# An antibody Fv against a CENP-V/GFA domain-containing protein

The target, a CENP-V/GFA domain-containing protein from Ascomycota (residues unprefixed): MRTGYCEVPHTDRGNHSVAGIVTDEFLDFSASRGNDLRQAGLTNGCKWCLCVSRWKEAFDARTGDADPKVPKVVLRATNESALKGVPIDALTKFAVDAEAPNATSSS

The starting Fv (heavy chain H:, light chain L:, each numbered sequentially): VH: QVQLQQSAAELARPGASVKMSCKASGYTFILHDIHWIKQRPGQGLEWIGYIDILRDETEYNQKFRDKTTLTADKSSSTAYMQLSSLTSEDSAVYYCARFDYYYIALDYWGQGTLVTVSA VL: QAVVTQESALTTSPGETVTLTCRSSTGAVTIDHYANWVQEKPDHLFTGLIGGASNRVPGVPARFSGSLIGDKAALTITGAQTEDEAIYFCALLIDGVDVFGGGTKLTVL

Predicted structure:
Amino acid sequence: MRTGYCEVPHTDRGNHSVAGIVTDEFLDFSASRGNDLRQAGLTNGCKWCLCVSRWKEAFDARTGDADPKVPKVVLRATNESALKGVPIDALTKFAVDAEAPNATSSS
Amino acid sequence: QVQLQQSAAELARPGASVKMSCKASGYTFILHDIHWIKQRPGQGLEWIGYIDILRDETEYNQKFRDKTTLTADKSSSTAYMQLSSLTSEDSAVYYCARFDYYYIALDYWGQGTLVTVSA
Amino acid sequence: QAVVTQESALTTSPGETVTLTCRSSTGAVTIDHYANWVQEKPDHLFTGLIGGASNRVPGVPARFSGSLIGDKAALTITGAQTEDEAIYFCALLIDGVDVFGGGTKLTVL
Repeated sequence: MRTGYCEVPHTDRGNHSVAGIVTDEFLDFSASRGNDLRQAGLTNGCKWCLCVSRWKEAFDARTGDADPKVPKVVLRATNESALKGVPIDALTKFAVDAEAPNATSSS
Repeated sequence: QVQLQQSAAELARPGASVKMSCKASGYTFILHDIHWIKQRPGQGLEWIGYIDILRDETEYNQKFRDKTTLTADKSSSTAYMQLSSLTSEDSAVYYCARFDYYYIALDYWGQGTLVTVSA
Repeated sequence: QAVVTQESALTTSPGETVTLTCRSSTGAVTIDHYANWVQEKPDHLFTGLIGGASNRVPGVPARFSGSLIGDKAALTITGAQTEDEAIYFCALLIDGVDVFGGGTKLTVL
């Protein structure tokens, strides 16, 4: 994310629209599925524009909503093109910047 | 059920233009790009380009850039392709196909529109 | 000018496993070519089978699988059936252009 936003140019067949914060668990999982992002220099905590299908793949394989395999999402940096591969509710569930309807985080 | 219904066959003279349609049903139209593919008799398939309906963007194979215009009407869930300055090389069957970004696939295809260019 | 090459024809029998291949004139086929496999049955009936090299389109029978083998994309039919007799095209994204192979005519006897 050179601009802090996933721009998704017209040449991007992979649709790298999901602004994600990768984890070691995601990097391991995605590598086991043929997407080895460590070879591109990514490590735990890196911010990356993820292929929408690769994010959805981890989401579908989750063992619960706390599963670290699923990268957290930065919605403000996520391109609308992500909606061509995943519903908004899935992205919002893992968003670090989702609007909280009632702000129950008064803690 | 996803369906792409294409318009009827066209018979045209050299130099004319034709505009064909691809009416989509059974899914959310703007969430899937529409690609267009040409098949000449006894030949394989040639990719023409696509329209990104969500973002109102088009991309063309350079070979077809000056030949074709891709548009869409969101209110009728219909994509269009116009061929201009027809020659005999344009005689072919033209397909629309839906693209799905989760499977990264041209998953559903229309039945094709035959264009015949005859002097 | 990129060329995508497939076997022109293959013959198999019901119950057999057959593999169709798809190679690029520009080098090894990788995941970044987003290989697609499409089936054409008589009267121009086209159906998408595989995208992104290995992603099976919903509704496509489980006997169809896509993979990358060596430098090529591959479509494997495990336990071929008579209704699988068709022409199979692959497409690779090469330099921003989807390039189709010439198609493989699969005969199931």

All structures and binding effects here were computed rather than measured, and may be mistaken.

## The heavy chain around L83 and K84

The first design paired H:D52E with L:I31W. H:D52, in CDR-H2, formed a salt bridge with target K84, while L:I31 grazed R54. With both substitutions, the binder was predicted to bind less avidly than the starting Fv. The glutamate kept the bridge and the tryptophan brushed G34, so the contacts offered no clear explanation.

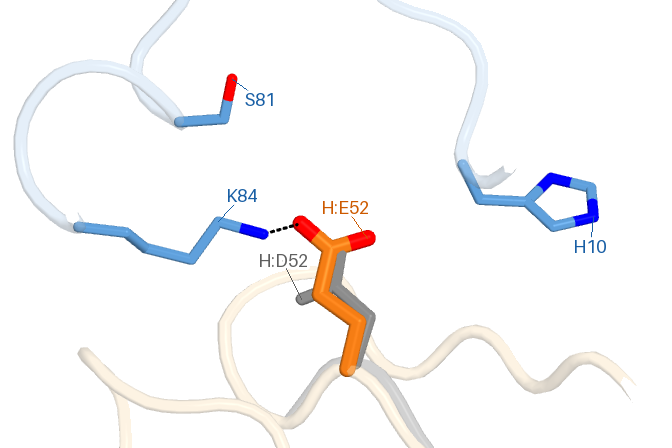
H:D52E with target H10, S81 and K84, showing the old side chain in gray, the new in orange and target residues in blue. Dashes in these pictures mark polar contacts in a single prediction; some don't hold up in repeat predictions, and the text doesn't count them.

Next came H:L31Y in CDR-H1, where leucine rested against L83. The modelled hold on the target tightened, making this the current lead. Tyrosine met the same residue, and its broad ring probably covered that hydrophobic side chain better.

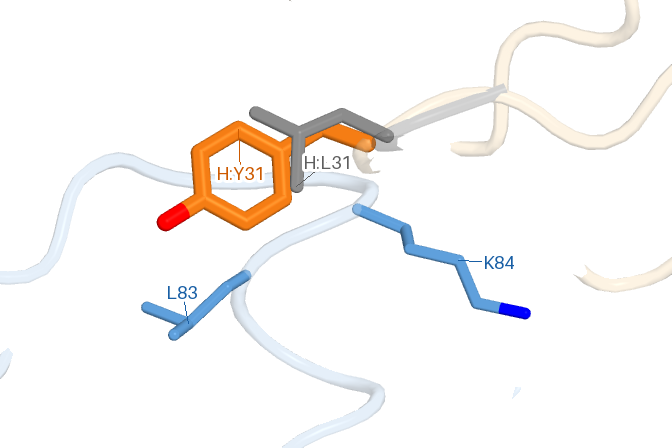
H:L31Y with target L83 and K84.

H:Y101N and L:L93N altered both CDR3 loops, where the tyrosine lay against N15 and K84 and the leucine against R13. The variant was expected to be better able to bind and became the lead. Both asparagines kept those partners, and H:N101 added a hydrogen bond to N15, though H:I104 lost contact with R13. Small amides may suit this polar patch, but neither was tested alone.

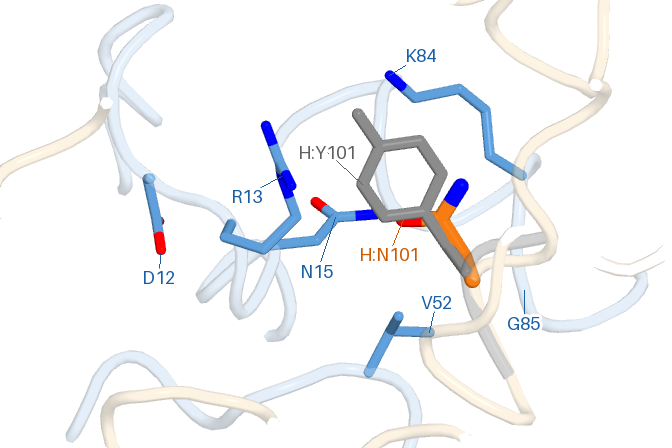
H:Y101N with target D12, R13, N15, V52, K84 and G85.

H:R55Y replaced a CDR-H2 arginine that hydrogen-bonded to the V8 backbone and touched V8, E80 and S81, close to the like-charged K84. The complex was predicted to form less readily. Tyrosine made only a hydrogen bond to N79, suggesting that arginine's reach outweighed any repulsion from K84.

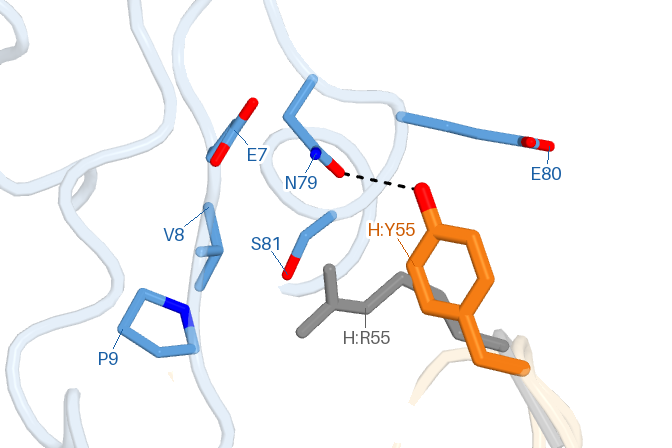
H:R55Y with target E7, V8, P9, N79, E80 and S81.

## The edges near H10 and L83

L:D95Y and L:V97Y changed CDR-L3 residues that had no lasting target contact. This design was a stronger predicted binder than the current lead and replaced it. L:Y95 just reached T11, L:Y97 stayed clear, and H:Y50 lost its hydrogen bond to the H10 backbone. These contacts did little to explain the gain.

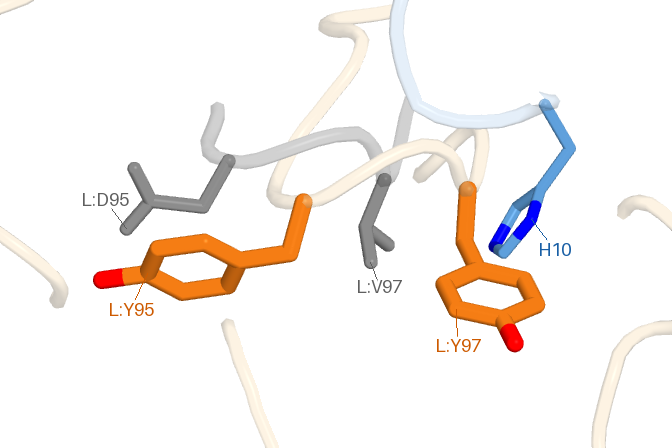
L:D95Y and L:V97Y with target H10.

H:Y31V shrank the residue against L83, while L:N93L restored the original leucine beside R13. Predicted affinity fell sharply. Valine touched L83 and K84, and leucine still met R13. Losing the ring, the amide or both could have been responsible.

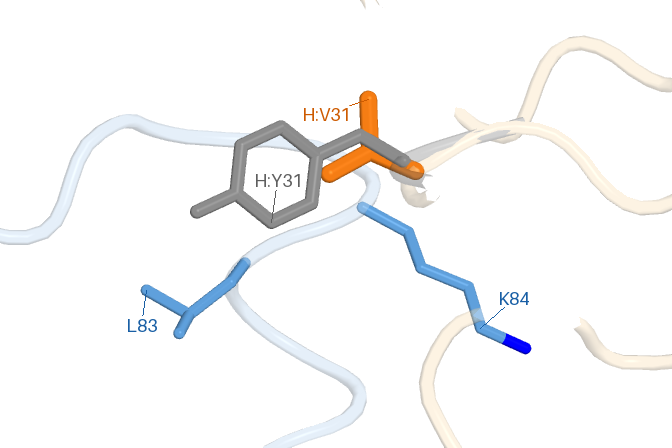
H:Y31V with target L83 and K84.

H:E59P removed a CDR-H2 glutamate lying against H10. In the model, the binder bound about as avidly as before, and the lead stayed unchanged. Proline also touched H10, and H:Y50 regained its backbone hydrogen bond, so the acid appeared dispensable.

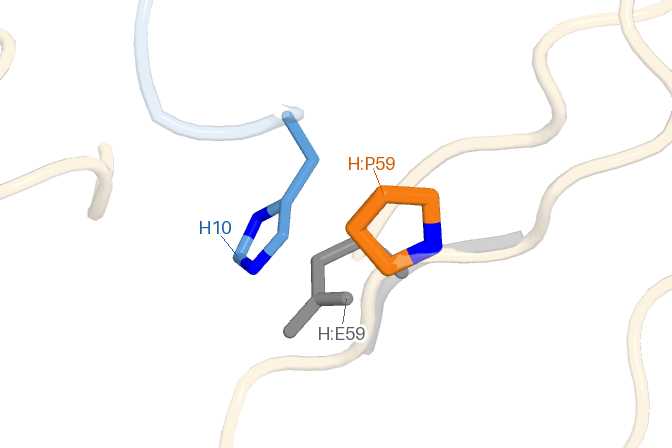
H:E59P with target H10.

H:Y31R exchanged the ring on L83 for a flexible, charged chain. The computed hold loosened. Arginine hydrogen-bonded to the L83 backbone and leaned on K84, probably trading hydrophobic cover for an unfavorable positive neighbor.

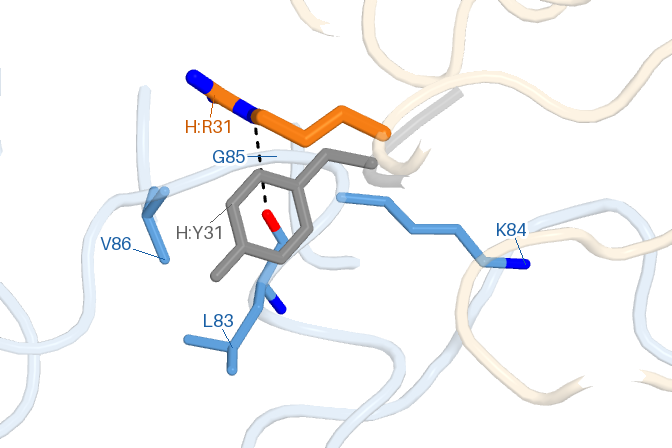
H:Y31R with target L83, K84, G85 and V86.

## The aspartates beside K84

H:D52Q neutralized one salt-bridge partner of K84, and L:Y95N replaced the tyrosine grazing T11. The variant was expected to be less able to bind. Glutamine offered K84 only a hydrogen bond, while asparagine still brushed T11. The lost charge pairing was a plausible cause, though not an isolated one.

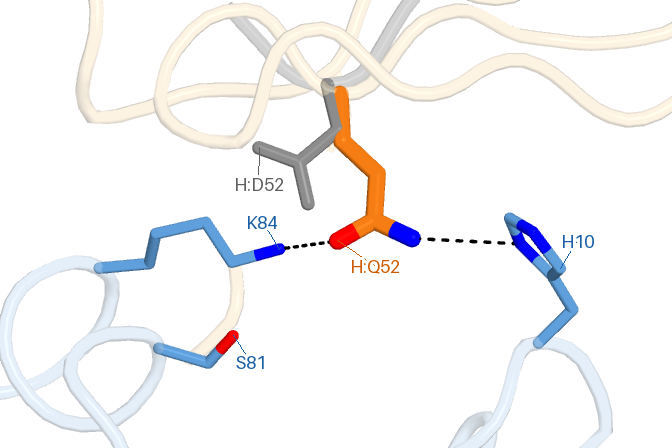
H:D52Q with target H10, S81 and K84.

H:D52P removed the same bridging aspartate, together with H:I104L at a CDR-H3 residue then touching R13. The complex was predicted to form far less readily. No reliable pose emerged, leaving no contacts to interpret. Proline, uncharged and restrictive for the backbone, seemed a likelier culprit than the conservative leucine.

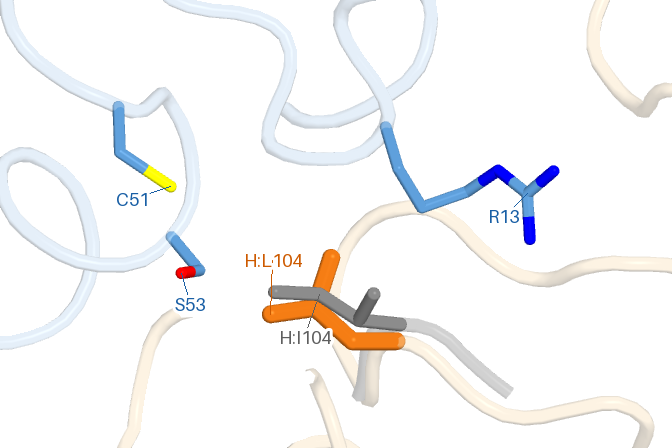
H:I104L with target R13, C51 and S53.

H:D33W replaced K84's other salt-bridge partner, in CDR-H1. This was a much weaker predicted binder than the current lead. Its placement on the target was uncertain; tryptophan presumably both removed a needed charge and crowded the lysine.

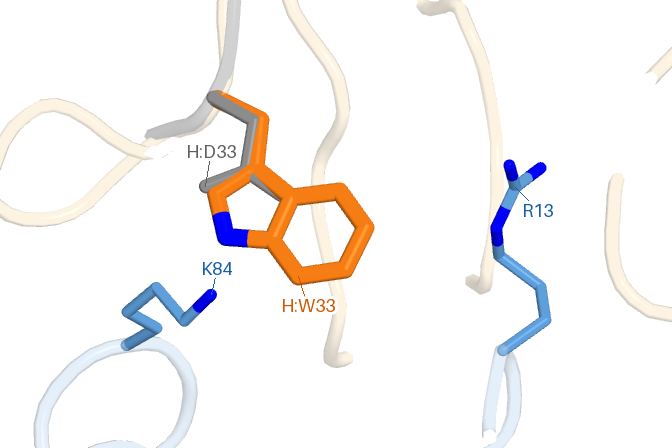
H:D33W, laid onto the earlier design's pose, with target R13 and K84.

## The CDR3 loops at R13 and the S53 helix

H:F99E and L:N93D put acids in place of two residues packed against R13. Predicted affinity dropped steeply. Both nevertheless formed salt bridges with the arginine. Since L:D98 already paired with R13, the extra acids may have repelled one another or been costly to strip of water, and the phenylalanine ring was gone too.

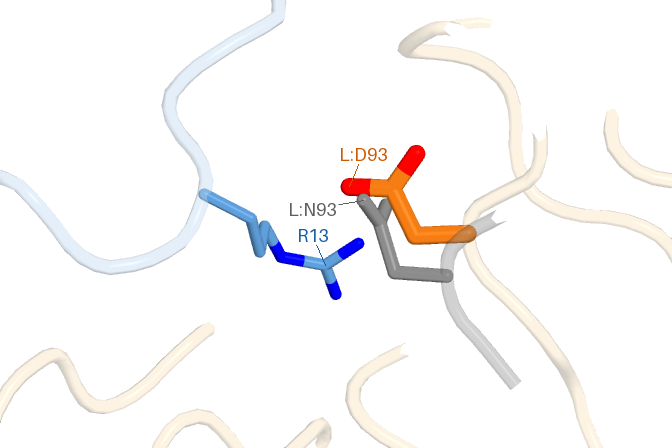
L:N93D with target R13.

H:Y102I was combined with L:I94Y. The CDR-H3 tyrosine lay on S53, K56 and E57, whereas the CDR-L3 isoleucine had no persistent contact. The binder was predicted to bind more avidly and became the lead. H:I102 kept S53 and K56 and exchanged E57 for G85. L:Y94 stayed off the target, but L:Y95 settled onto T11 and the L:G96 backbone hydrogen-bonded to R13. A snugger heavy-chain fit or a repositioned CDR-L3 could have helped.

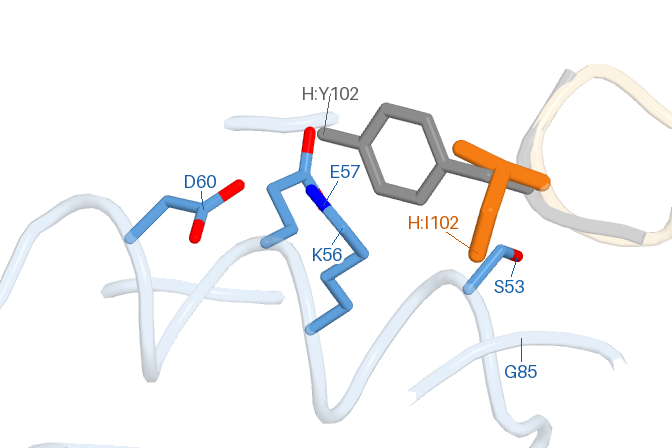
H:Y102I with target S53, K56, E57, D60 and G85.

H:Y31A and L:G96I replaced the ring on L83 and the glycine bonded to R13. The modelled hold became far looser. Alanine barely reached L83 and K84, and isoleucine met H10 and T11 without the R13 bond. H:R55 also lost contacts with V8 and N79. New hydrogen bonds from H:E57 and H:E59 to H10 apparently could not compensate.

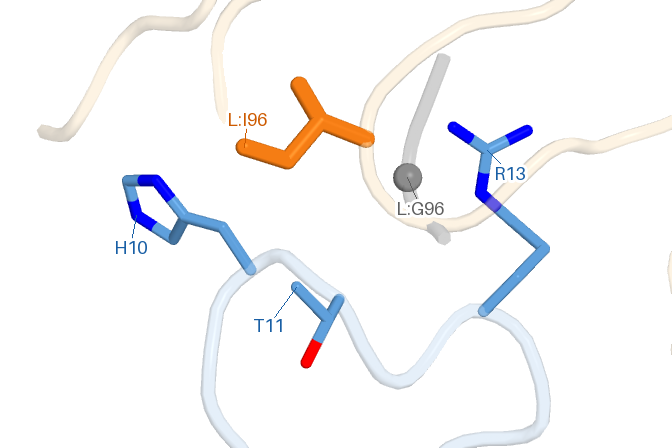
L:G96I with target H10, T11 and R13.

H:I102W and H:I104Y enlarged two CDR-H3 isoleucines, the first against S53, K56 and G85, the second skimming R13 and S53. The variant was expected to be less able to bind. Tryptophan reached E57 instead of G85, and tyrosine hydrogen-bonded to S53 and the G14 backbone, but L:G96 lost its bond to R13. The added bulk may have displaced neighboring contacts.

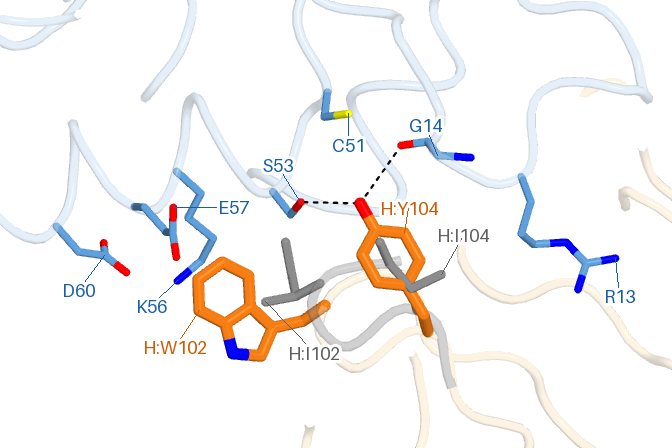
H:I102W and H:I104Y with target R13, G14, C51, S53, K56, E57 and D60.

## The heavy chain from V8 to K84

H:R55H came with H:N101Q. The arginine now hydrogen-bonded to N79 and the E7 and V8 backbones and lay against V8 and E80; the asparagine bonded to N15 and touched K84. The complex was predicted to form less readily. Glutamine preserved both partners, but histidine reached only S81, pointing to the lost arginine network as the likelier cause.

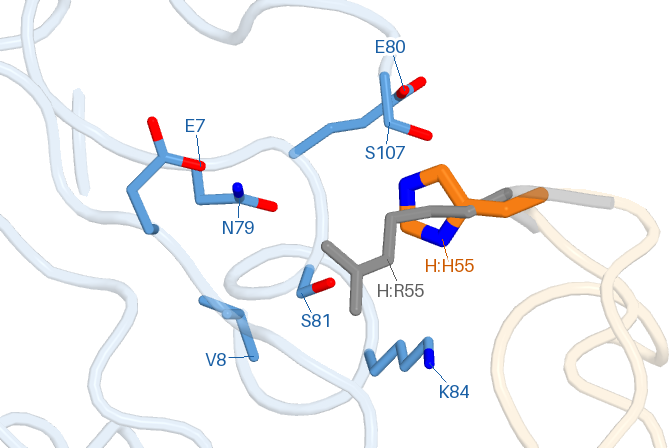
H:R55H with target E7, V8, N79, E80, S81, K84 and S107.

H:Y31L and H:D33W replaced the tyrosine on L83 and an aspartate bridging to K84. This was a far weaker predicted binder than the current lead. No dependable pose was found, as with H:D33W alone, so the tryptophan was probably enough to account for it.

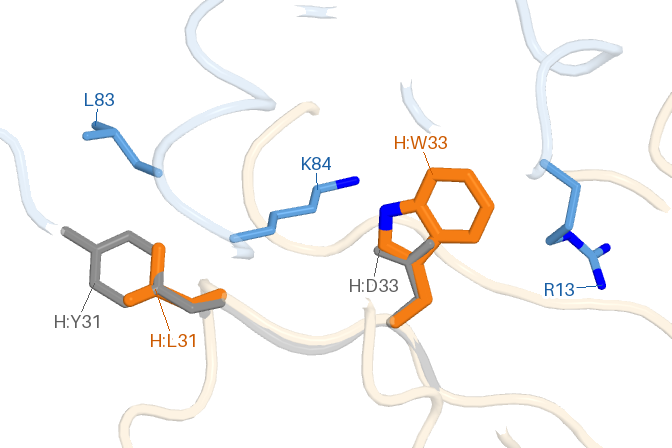
H:D33W and H:Y31L, laid onto the earlier design's pose, with target R13, L83 and K84.

## The whole interface

The best design carried H:L31Y, H:Y101N, H:Y102I, L:L93N, L:I94Y, L:D95Y and L:V97Y. It was predicted to bind far better than the starting Fv, with a confidently modelled interface.

Its sequence: VH: QVQLQQSAAELARPGASVKMSCKASGYTFIYHDIHWIKQRPGQGLEWIGYIDILRDETEYNQKFRDKTTLTADKSSSTAYMQLSSLTSEDSAVYYCARFDNIYIALDYWGQGTLVTVSA VL: QAVVTQESALTTSPGETVTLTCRSSTGAVTIDHYANWVQEKPDHLFTGLIGGASNRVPGVPARFSGSLIGDKAALTITGAQTEDEAIYFCALNYYGYDVFGGGTKLTVL

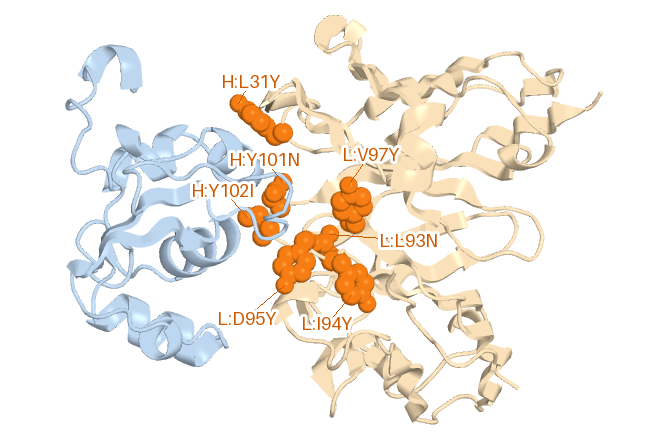
The final complex, with the target pale blue, the binder pale orange and side chains that differ from the start as orange spheres.

The predictions favored an interface built around two positive target residues. K84 was best served by aspartates at H:33 and H:52, with H:L54 packed alongside. R13 was held by one acid, L:D98, surrounded by H:F99, L:Y34, L:N93 and the L:G96 backbone. Tyrosine was the preferred residue tried at H:31, over L83, and arginine at H:55, spanning E7, V8, N79 and E80.

With less certainty, because they arrived in pairs, the predictions favored asparagines at H:101 and L:93, isoleucine at H:102 against the S53 helix, and tyrosines in CDR-L3. H:59 tolerated proline. The models argued against replacing the aspartates or H:R55, shrinking or charging H:31, adding acids around R13, and enlarging H:102 and H:104 together, even where new hydrogen bonds or salt bridges appeared.